Nanobody substitutions against a DUF6881 domain-containing protein

The surface covered by the nanobody lay on a DUF6881 domain-containing protein from Burkholderiaceae, whose sequence here may represent a single domain. It comprised a methionine-rich helix near the C-terminus, together with neighbouring strands and loops.

Target sequence: MIYVCVRWIHAIPSEPVFIYSEIDPDNFELRKVEVCADGRMGLSDGANSDGETMLSTEPLPSLQEIATDPQFVPVEITQEEFEMMWPAALLMRRA

Starting nanobody: EVQLLESGGGEVQPGGSLRLSCAASGFTSSNTIDSWYRQAPGKQREWVSTIDSAGDTGYAESVKGRFTISRDNAKNTLYLQMSSLRAEDTAVYYCAKIQFWEEGDDLQIEFYWGQGTLVTVKP

Predicted starting complex, target first:
């Protein structure tokens, strides 16, 4: 398992600026938290979803591949950091 | 510099109560999400409770109805009122804080942990 945060640099208010992912050994997302610029959050684990945040149906590229696009700034994070975001997203789900 | 300091841990009999405190200092914003986590010997750290900036609360199923999270903004202190304690609640309890703040138009998210306070519920 690895945990990543991708900062997405853009000016689109409805799109997330931080994307937190729990990723399995085959590079598939298991859980995802999206954070918008106004602090609103979305989440998915396949079973629990706010209807807007969706897991990727494809294996994720490596962090190095993601970083080739300058609008993305990927960083590996700890499991503990991801687990801080997950309960917060459950409370602050986008309506 | 940001600091989180837990206190209030100790030994208690089954069915007893404890109140944990987490004093925060060095924070520049009140836009935070505050949580309690715990780690029992030989187990992974697990989520216990969260209170968001609006005051909405959430609890792990194992503690729901027994634990109450609260916050005193004037004292910059997070609390966990624990009651009906059981042996399975024995763990080191950690407070955690997610701070949101803006630098210009850029949202920033920072994570902070305390060092923990031990709660022991005797058999």
């Amino acid at each position: 398992m690895i945990y990543v945060c991708v900062r997405w640099i853009h000016a689109i208010p409805s799109e997330p600026v931080f994307i937190y992912s729990e990723i399995d050994p085959d590079n598939f997302e298991l859980r995802k938290v999206e954070v918008c610029a106004d602090g609103r959050m979305g989440l998915s684990d396949g079973a629990n979803s706010d209807g807007e945040t969706m897991l990727s149906t494809e294996p994720l590229p490596s962090l190095q591949e993601i970083a080739t696009d300058p609008q993305f700034v990927p960083v590996e994070i700890t499991q503990e950091e991801f687990e801080m975001m997950w309960p917060a997203a459950l409370l602050m789900r986008r309506a | 510099e940001v600091q989180l300091l837990e206190s209030g841990g100790g030994e208690v009999q089954p069915g007893g109560s404890l109140r944990l405190s987490c004093a925060a200092s060095g924070f520049t914003s009140s836009n935070t999400i505050d949580s309690w986590y715990r780690q029992a010997p030989g187990k992974q750290r697990e989520w216990v409770s969260t209170i968001d900036s609006a005051g909405d609360t959430g609890y792990a199923e194992s503690v729901k109805g027994r634990f109450t999270i609260s916050r005193d903004n004037a004292k910059n202190t997070l609390y966990l009122q624990m009651s009906s304690l059981r042996a399975e609640d024995t763990a080191v309890y950690y407070c955690a804080k997610i701070q949101f703040w803006e630098e210009g138009d850029d949202l920033q998210i920072e994570f902070y942990w305390g060092q923990g306070t031990l709660v022991t519920v005797k058999p």

At the outset, the nanobody's framework and its first two binding loops, CDR1 and CDR2, met the target from Glu80 to Met92. The third loop, CDR3, reached from that helix across the target's strands. Nothing was measured in a laboratory: the structures were predicted, and every outcome was judged from the computed interface.

The first variant changed isoleucine 33 to valine in CDR1 and phenylalanine 111 to histidine in CDR3. Predicted binding afterwards was stronger, and this became the current lead. The smaller Val33 still met target Ala88 but no longer reached Met92. His111 kept a ring against target Tyr20, Met84 and Met85, gave up Glu81, and added a hydrogen bond to Tyr20 that phenylalanine could not make. Either substitution could have supplied the gain.

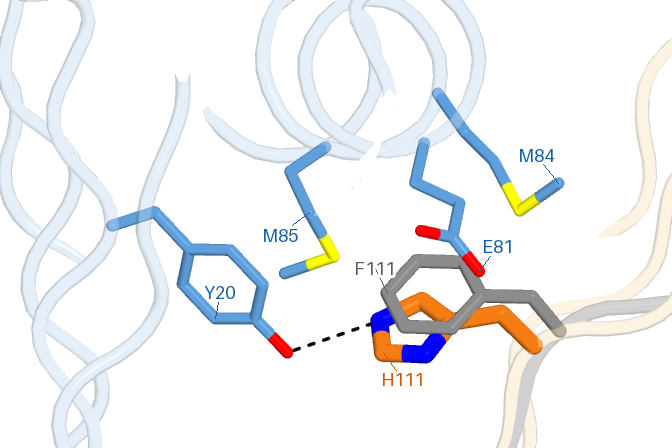
Phenylalanine 111 to histidine, with the old side chain in gray, the new one in orange, and target Tyr20, Glu81, Met84 and Met85 in blue. These views use one predicted model apiece and draw its polar contacts as dashes; the text follows the consensus of the predictions, so the two can differ.

The current lead was altered by threonine 50 to tryptophan in CDR2 and isoleucine 98 to phenylalanine in CDR3. Its modelled grip was greatly loosened, and both were dropped. Thr50 had rested on target Leu91, and Ile98 on target Met84 and Met85. The variant could not be placed reliably, so its contacts were unknown, but one or both rings may have been too bulky to fit against the helix.

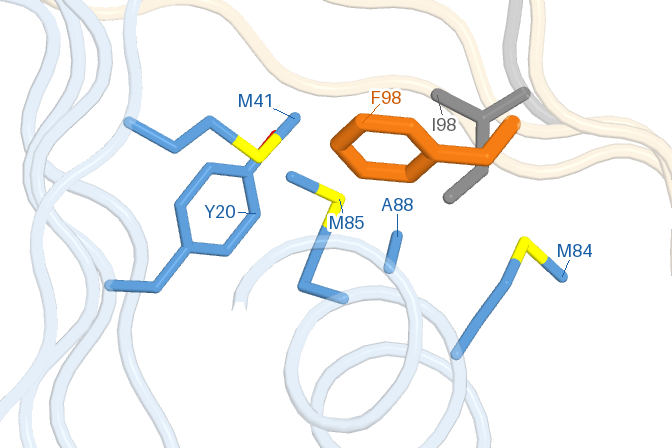
Isoleucine 98 to phenylalanine, overlaid on the earlier pose near target Met84, Met85 and Ala88.

With phenylalanine 100 to valine and isoleucine 109 to valine in CDR3, the nanobody's hold was expected to loosen sharply, so the lead stood. Phe100 had covered target Met41, while Ile109 had met target Phe18 and Val35. No dependable bound arrangement emerged. Shrinking both side chains plausibly left too little hydrophobic surface to cover the strands.

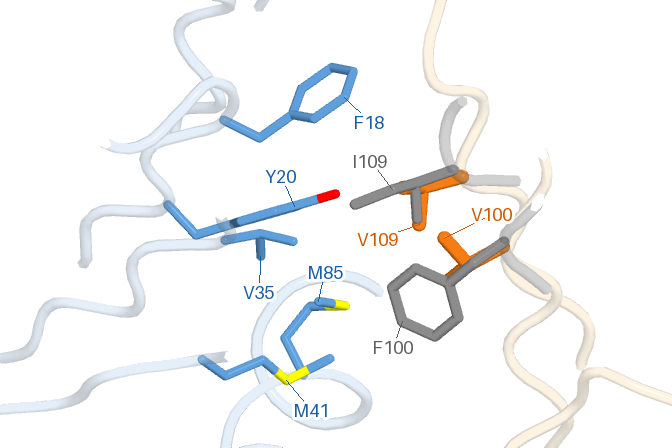
Phenylalanine 100 to valine and isoleucine 109 to valine, near target Phe18, Val35 and Met41.

What phenylalanine 100 to methionine and glutamate 110 to aspartate did to predicted binding was strengthen it, and both CDR3 substitutions were carried forward. Met100 lay against target Met41 as the ring had, and residue 110 had no stable partner in either form. A flexible methionine may have fitted more comfortably, but the contacts did not explain the gain.

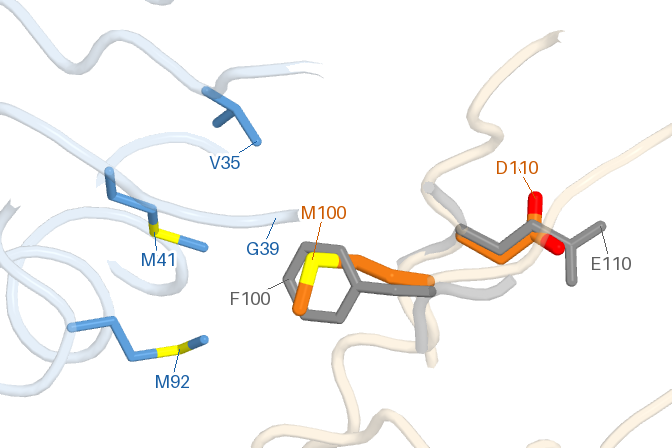
Phenylalanine 100 to methionine and glutamate 110 to aspartate, with target Val35, Met41 and Met92.

After methionine 100 to phenylalanine and glutamine 108 to glutamate, both in CDR3, computed binding was about the same, and the lead was unchanged. Gln108 had only grazed target Arg7, whereas the negatively charged Glu108 formed a salt bridge with it. However, Phe100 made only faint contact with target Val35 and Met41, and nanobody Leu107 left target Phe18. A gain and a loss may have cancelled.

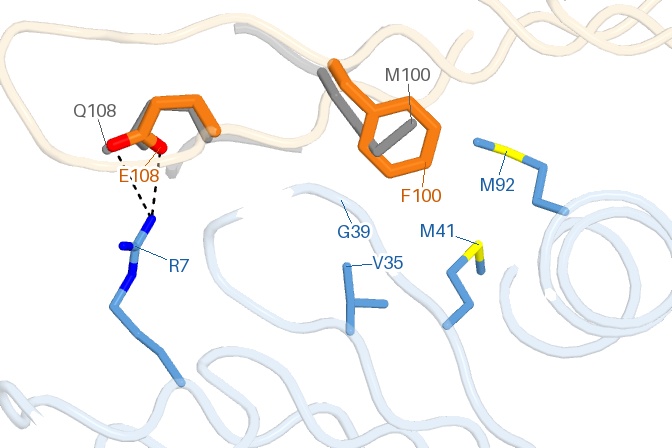
Methionine 100 to phenylalanine and glutamine 108 to glutamate, with target Arg7, Val35 and Met41.

CDR3 was next altered by isoleucine 98 to tyrosine and histidine 111 to methionine. The predicted grip became far looser, and neither was kept. In the lead, both residues had touched target Met84, with His111 also hydrogen-bonded to target Tyr20. The variant's placement was too uncertain to read. An aromatic residue at 98 had again accompanied a large loss, suggesting limited room there, although it was never tested alone.

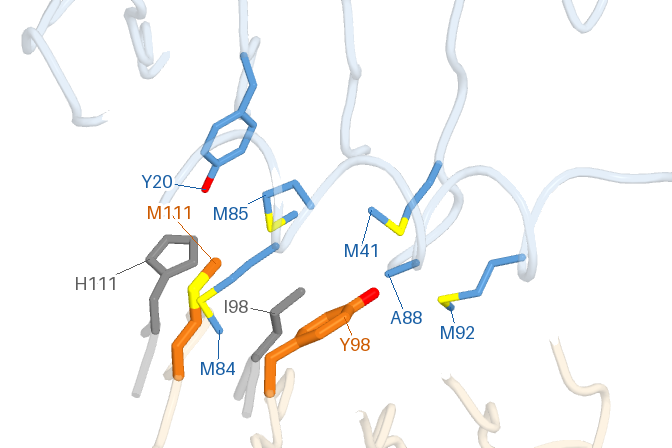
Isoleucine 98 to tyrosine and histidine 111 to methionine, near target Tyr20, Met84 and Met85.

When glycine 58 to serine in CDR2 and leucine 107 to valine in CDR3 were present, the modelled hold loosened, and the pair was set aside. Ser58, like glycine, merely brushed target Leu91. Val107 retained target Phe18 and Ala37 but lost Val17, so leucine's extra reach may have mattered. Nearby, nanobody Met100 and Ile109 lost target Met41 and Val35, respectively.

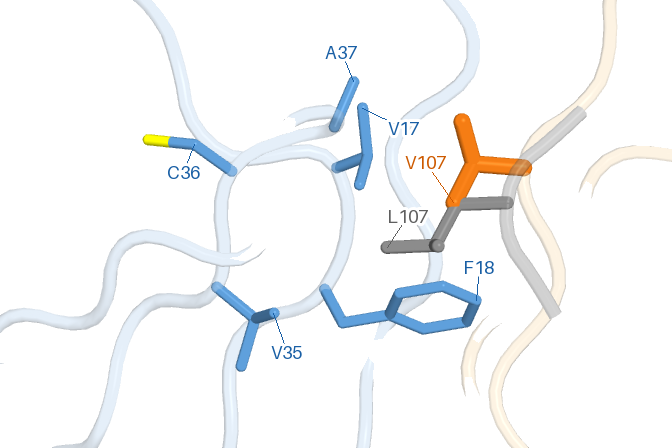
Leucine 107 to valine, beside target Val17, Phe18 and Ala37.

The effect of aspartate 52 to threonine in CDR2, together with glutamine 108 to glutamate, was to strengthen predicted binding, making this the current lead. Thr52 met target Leu91 and Met92 as aspartate had, but without holding a charge against those nonpolar side chains. Glu108 again paired with target Arg7, while nanobody Met100 slipped off target Met41. Removing one charge and pairing another both made chemical sense, though their contributions could not be separated.

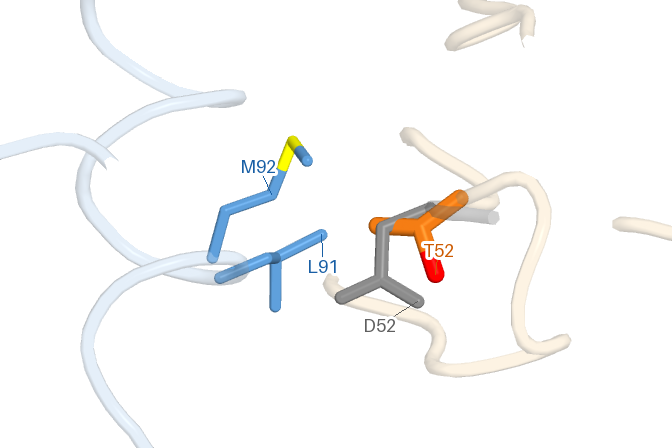
Aspartate 52 to threonine, beside target Leu91 and Met92.

Binding after asparagine 31 to methionine in CDR1 and aspartate 106 to leucine in CDR3 was predicted to be stronger, and both joined the lead. Neither old residue had held a steady contact in the preceding lead. Met31 now lightly touched target Asp38 and Gly39, and Leu106 grazed target Arg7. Nanobody Met100 regained target Met41, while Leu107 lost target Phe18. These small shifts offered no clear explanation.

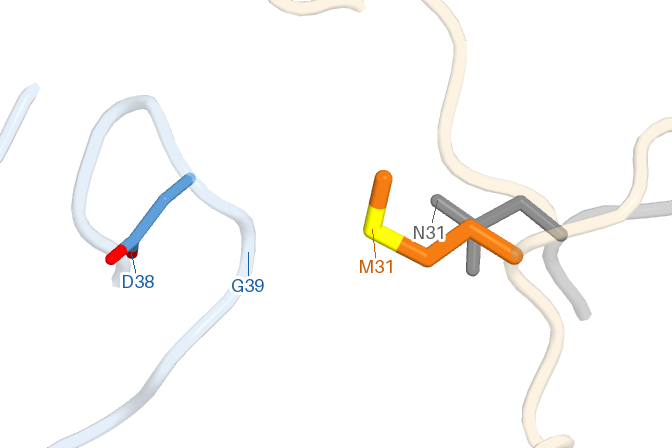
Asparagine 31 to methionine, near target Asp38 and Gly39.

The nanobody then received glycine 58 to threonine and histidine 111 to proline. Its computed grip was loosened, so neither was retained. Thr58 settled against target Leu91, and Pro111 met target Glu81 and Met84, but proline lost both the packing and the hydrogen bond with target Tyr20. That loss, or proline's constraint on the backbone, may have outweighed contacts gained elsewhere, although Thr58 could also have contributed.

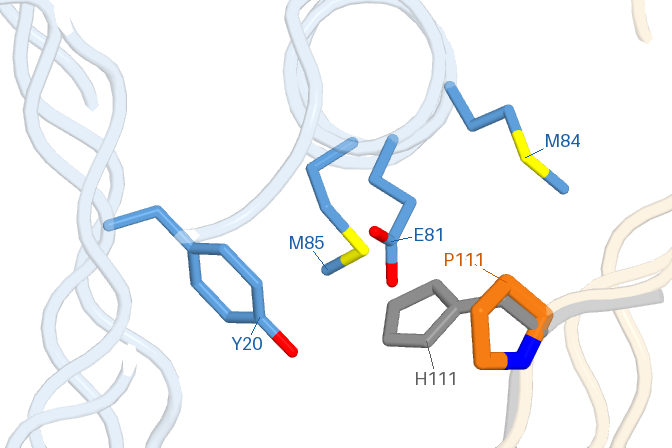
Histidine 111 to proline, with target Tyr20, Glu81, Met84 and Met85.

With methionine 31 to leucine and histidine 111 to phenylalanine in place, the hold was expected to stay about the same, and the lead remained. Leu31 lost methionine's light contacts. Phe111 gave up the hydrogen bond but lay against target Tyr20, Glu81, Met84 and Met85. Broader packing may have compensated, which suggested that the hydrogen bond was dispensable.

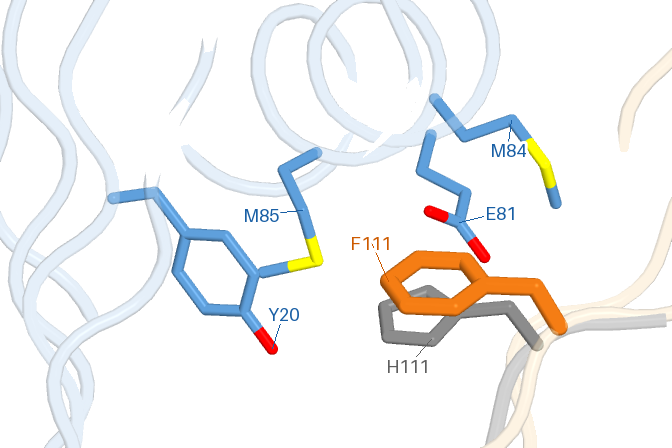
Histidine 111 to phenylalanine, with target Tyr20, Glu81, Met84 and Met85.

What threonine 50 to valine and glycine 58 to tyrosine did to modelled binding was weaken it greatly, and both were discarded. Val50 still met target Leu91, and Tyr58 reached target Leu90 and Leu91, so the added contact did not account for the result. Threonine's hydroxyl or glycine's backbone freedom may have helped to shape CDR2.

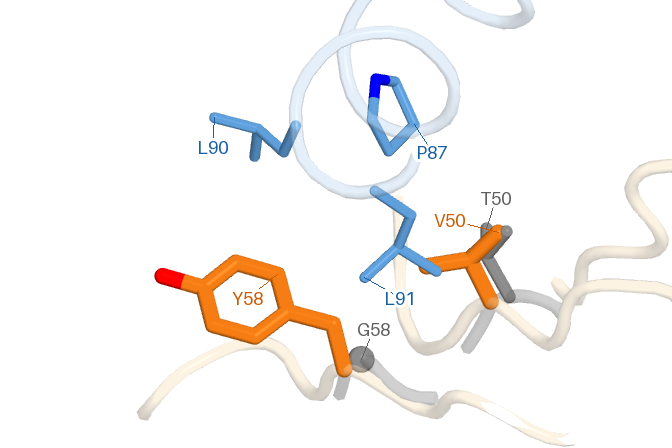
Threonine 50 to valine and glycine 58 to tyrosine, near target Pro87, Leu90 and Leu91.

After threonine 57 to tyrosine in CDR2 and isoleucine 109 to tryptophan, predicted binding was much weaker, and the lead stood. Residue 57 only skimmed target Leu91 in either form. Trp109 kept target Phe18 and Val35 and extended to Met41, while nanobody Met100 lost Met41 and nanobody Val33 lost target Met92. The large indole ring may have displaced its neighbour from the strands.

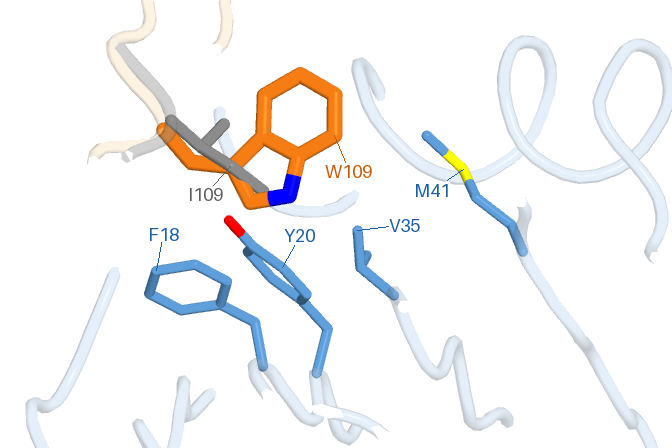
Isoleucine 109 to tryptophan, among target Phe18, Tyr20, Val35 and Met41.

CDR3 was altered by methionine 100 to phenylalanine and tyrosine 112 to tryptophan. The modelled grip slackened, and the variant was not kept. Phe100 touched target Met92 as well as Met41, and Trp112, like tyrosine, hardly reached target Met84. Nanobody His111, however, gained target Glu81 and parted from Tyr20. One or both larger side chains may have shifted the loop.

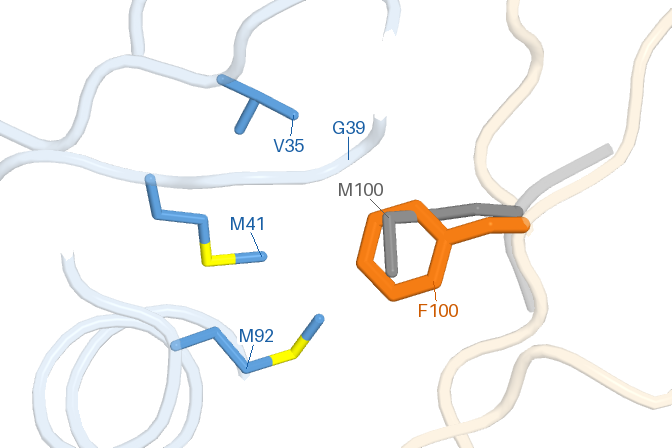
Methionine 100 to phenylalanine, near target Val35, Met41 and Met92.

Given aspartate 56 to glutamate in CDR2 and glutamate 108 to aspartate, the hold was predicted to loosen, and neither was adopted. Residue 56 stayed at the fringe of target Leu91, and Asp108 preserved the salt bridge to target Arg7. The shorter acid may have paired less comfortably, but the contacts revealed no cause.

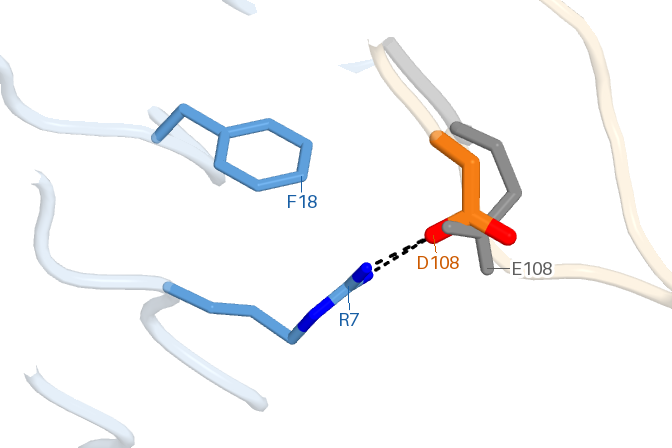
Glutamate 108 to aspartate, beside target Arg7 and Phe18.

Threonine 28 to isoleucine in CDR1, with histidine 111 to phenylalanine, left computed binding about as it was, and the lead was retained. Residue 28 had no lasting target contact before or after. Phe111 again traded the hydrogen bond to target Tyr20 for wider contact with the helix, supporting the inference that either ring suited this position.

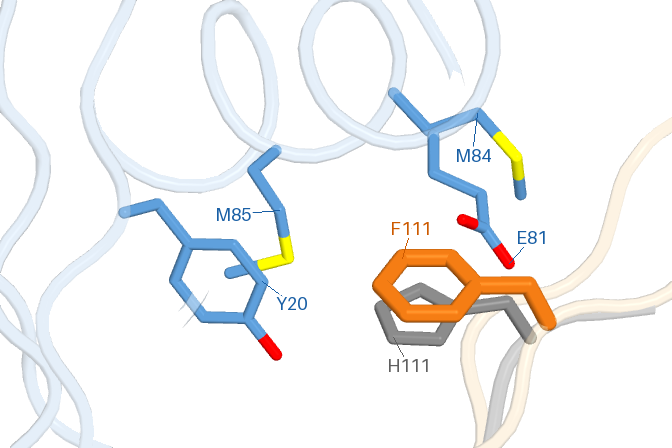
Histidine 111 to phenylalanine, beside target Tyr20, Glu81, Met84 and Met85.

The best design overall was the ninth variant, which carried Met31, Val33, Thr52, Met100, Leu106, Glu108, Asp110 and His111. Its predicted binding was far stronger than that of the starting nanobody, although confidence in the modelled interface was only moderate.

Final nanobody: EVQLLESGGGEVQPGGSLRLSCAASGFTSSMTVDSWYRQAPGKQREWVSTITSAGDTGYAESVKGRFTISRDNAKNTLYLQMSSLRAEDTAVYYCAKIQMWEEGDLLEIDHYWGQGTLVTVKP

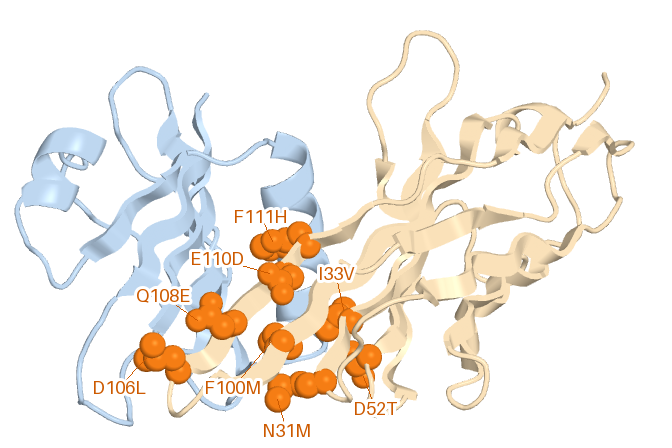
The whole final complex, with the target in pale blue, the nanobody in pale orange, and side chains that differ from the start as orange spheres.

Along the target's helix, the predictions favored compact, uncharged side chains: nanobody Ile98 on target Met84 and Met85, Val33 on target Ala88 and Met92, and Thr50 and Thr52 on target Leu91. Nanobody Tyr37, Trp47, Ala96 and Trp113 also supported this face but were never varied. Over the strands, they favored medium-sized hydrophobic residues, with Met100 on target Met41, Leu107 on target Val17 and Ala37, and Ile109 on target Phe18 and Val35. A glutamate at nanobody position 108 facing target Arg7, and histidine or phenylalanine at 111 against target Tyr20, completed the preferred interface.

The predictions disfavored nanobodies with large aromatics at 50, 98 or 109, valine at 50, 100, 107 or 109, proline or methionine at 111, or any tested replacement of Gly58. Because substitutions came in pairs, each of these preferences remained an inference. Together they pointed to side chains sized to fit this mostly hydrophobic surface, since extra contacts alone did not ensure stronger predicted binding.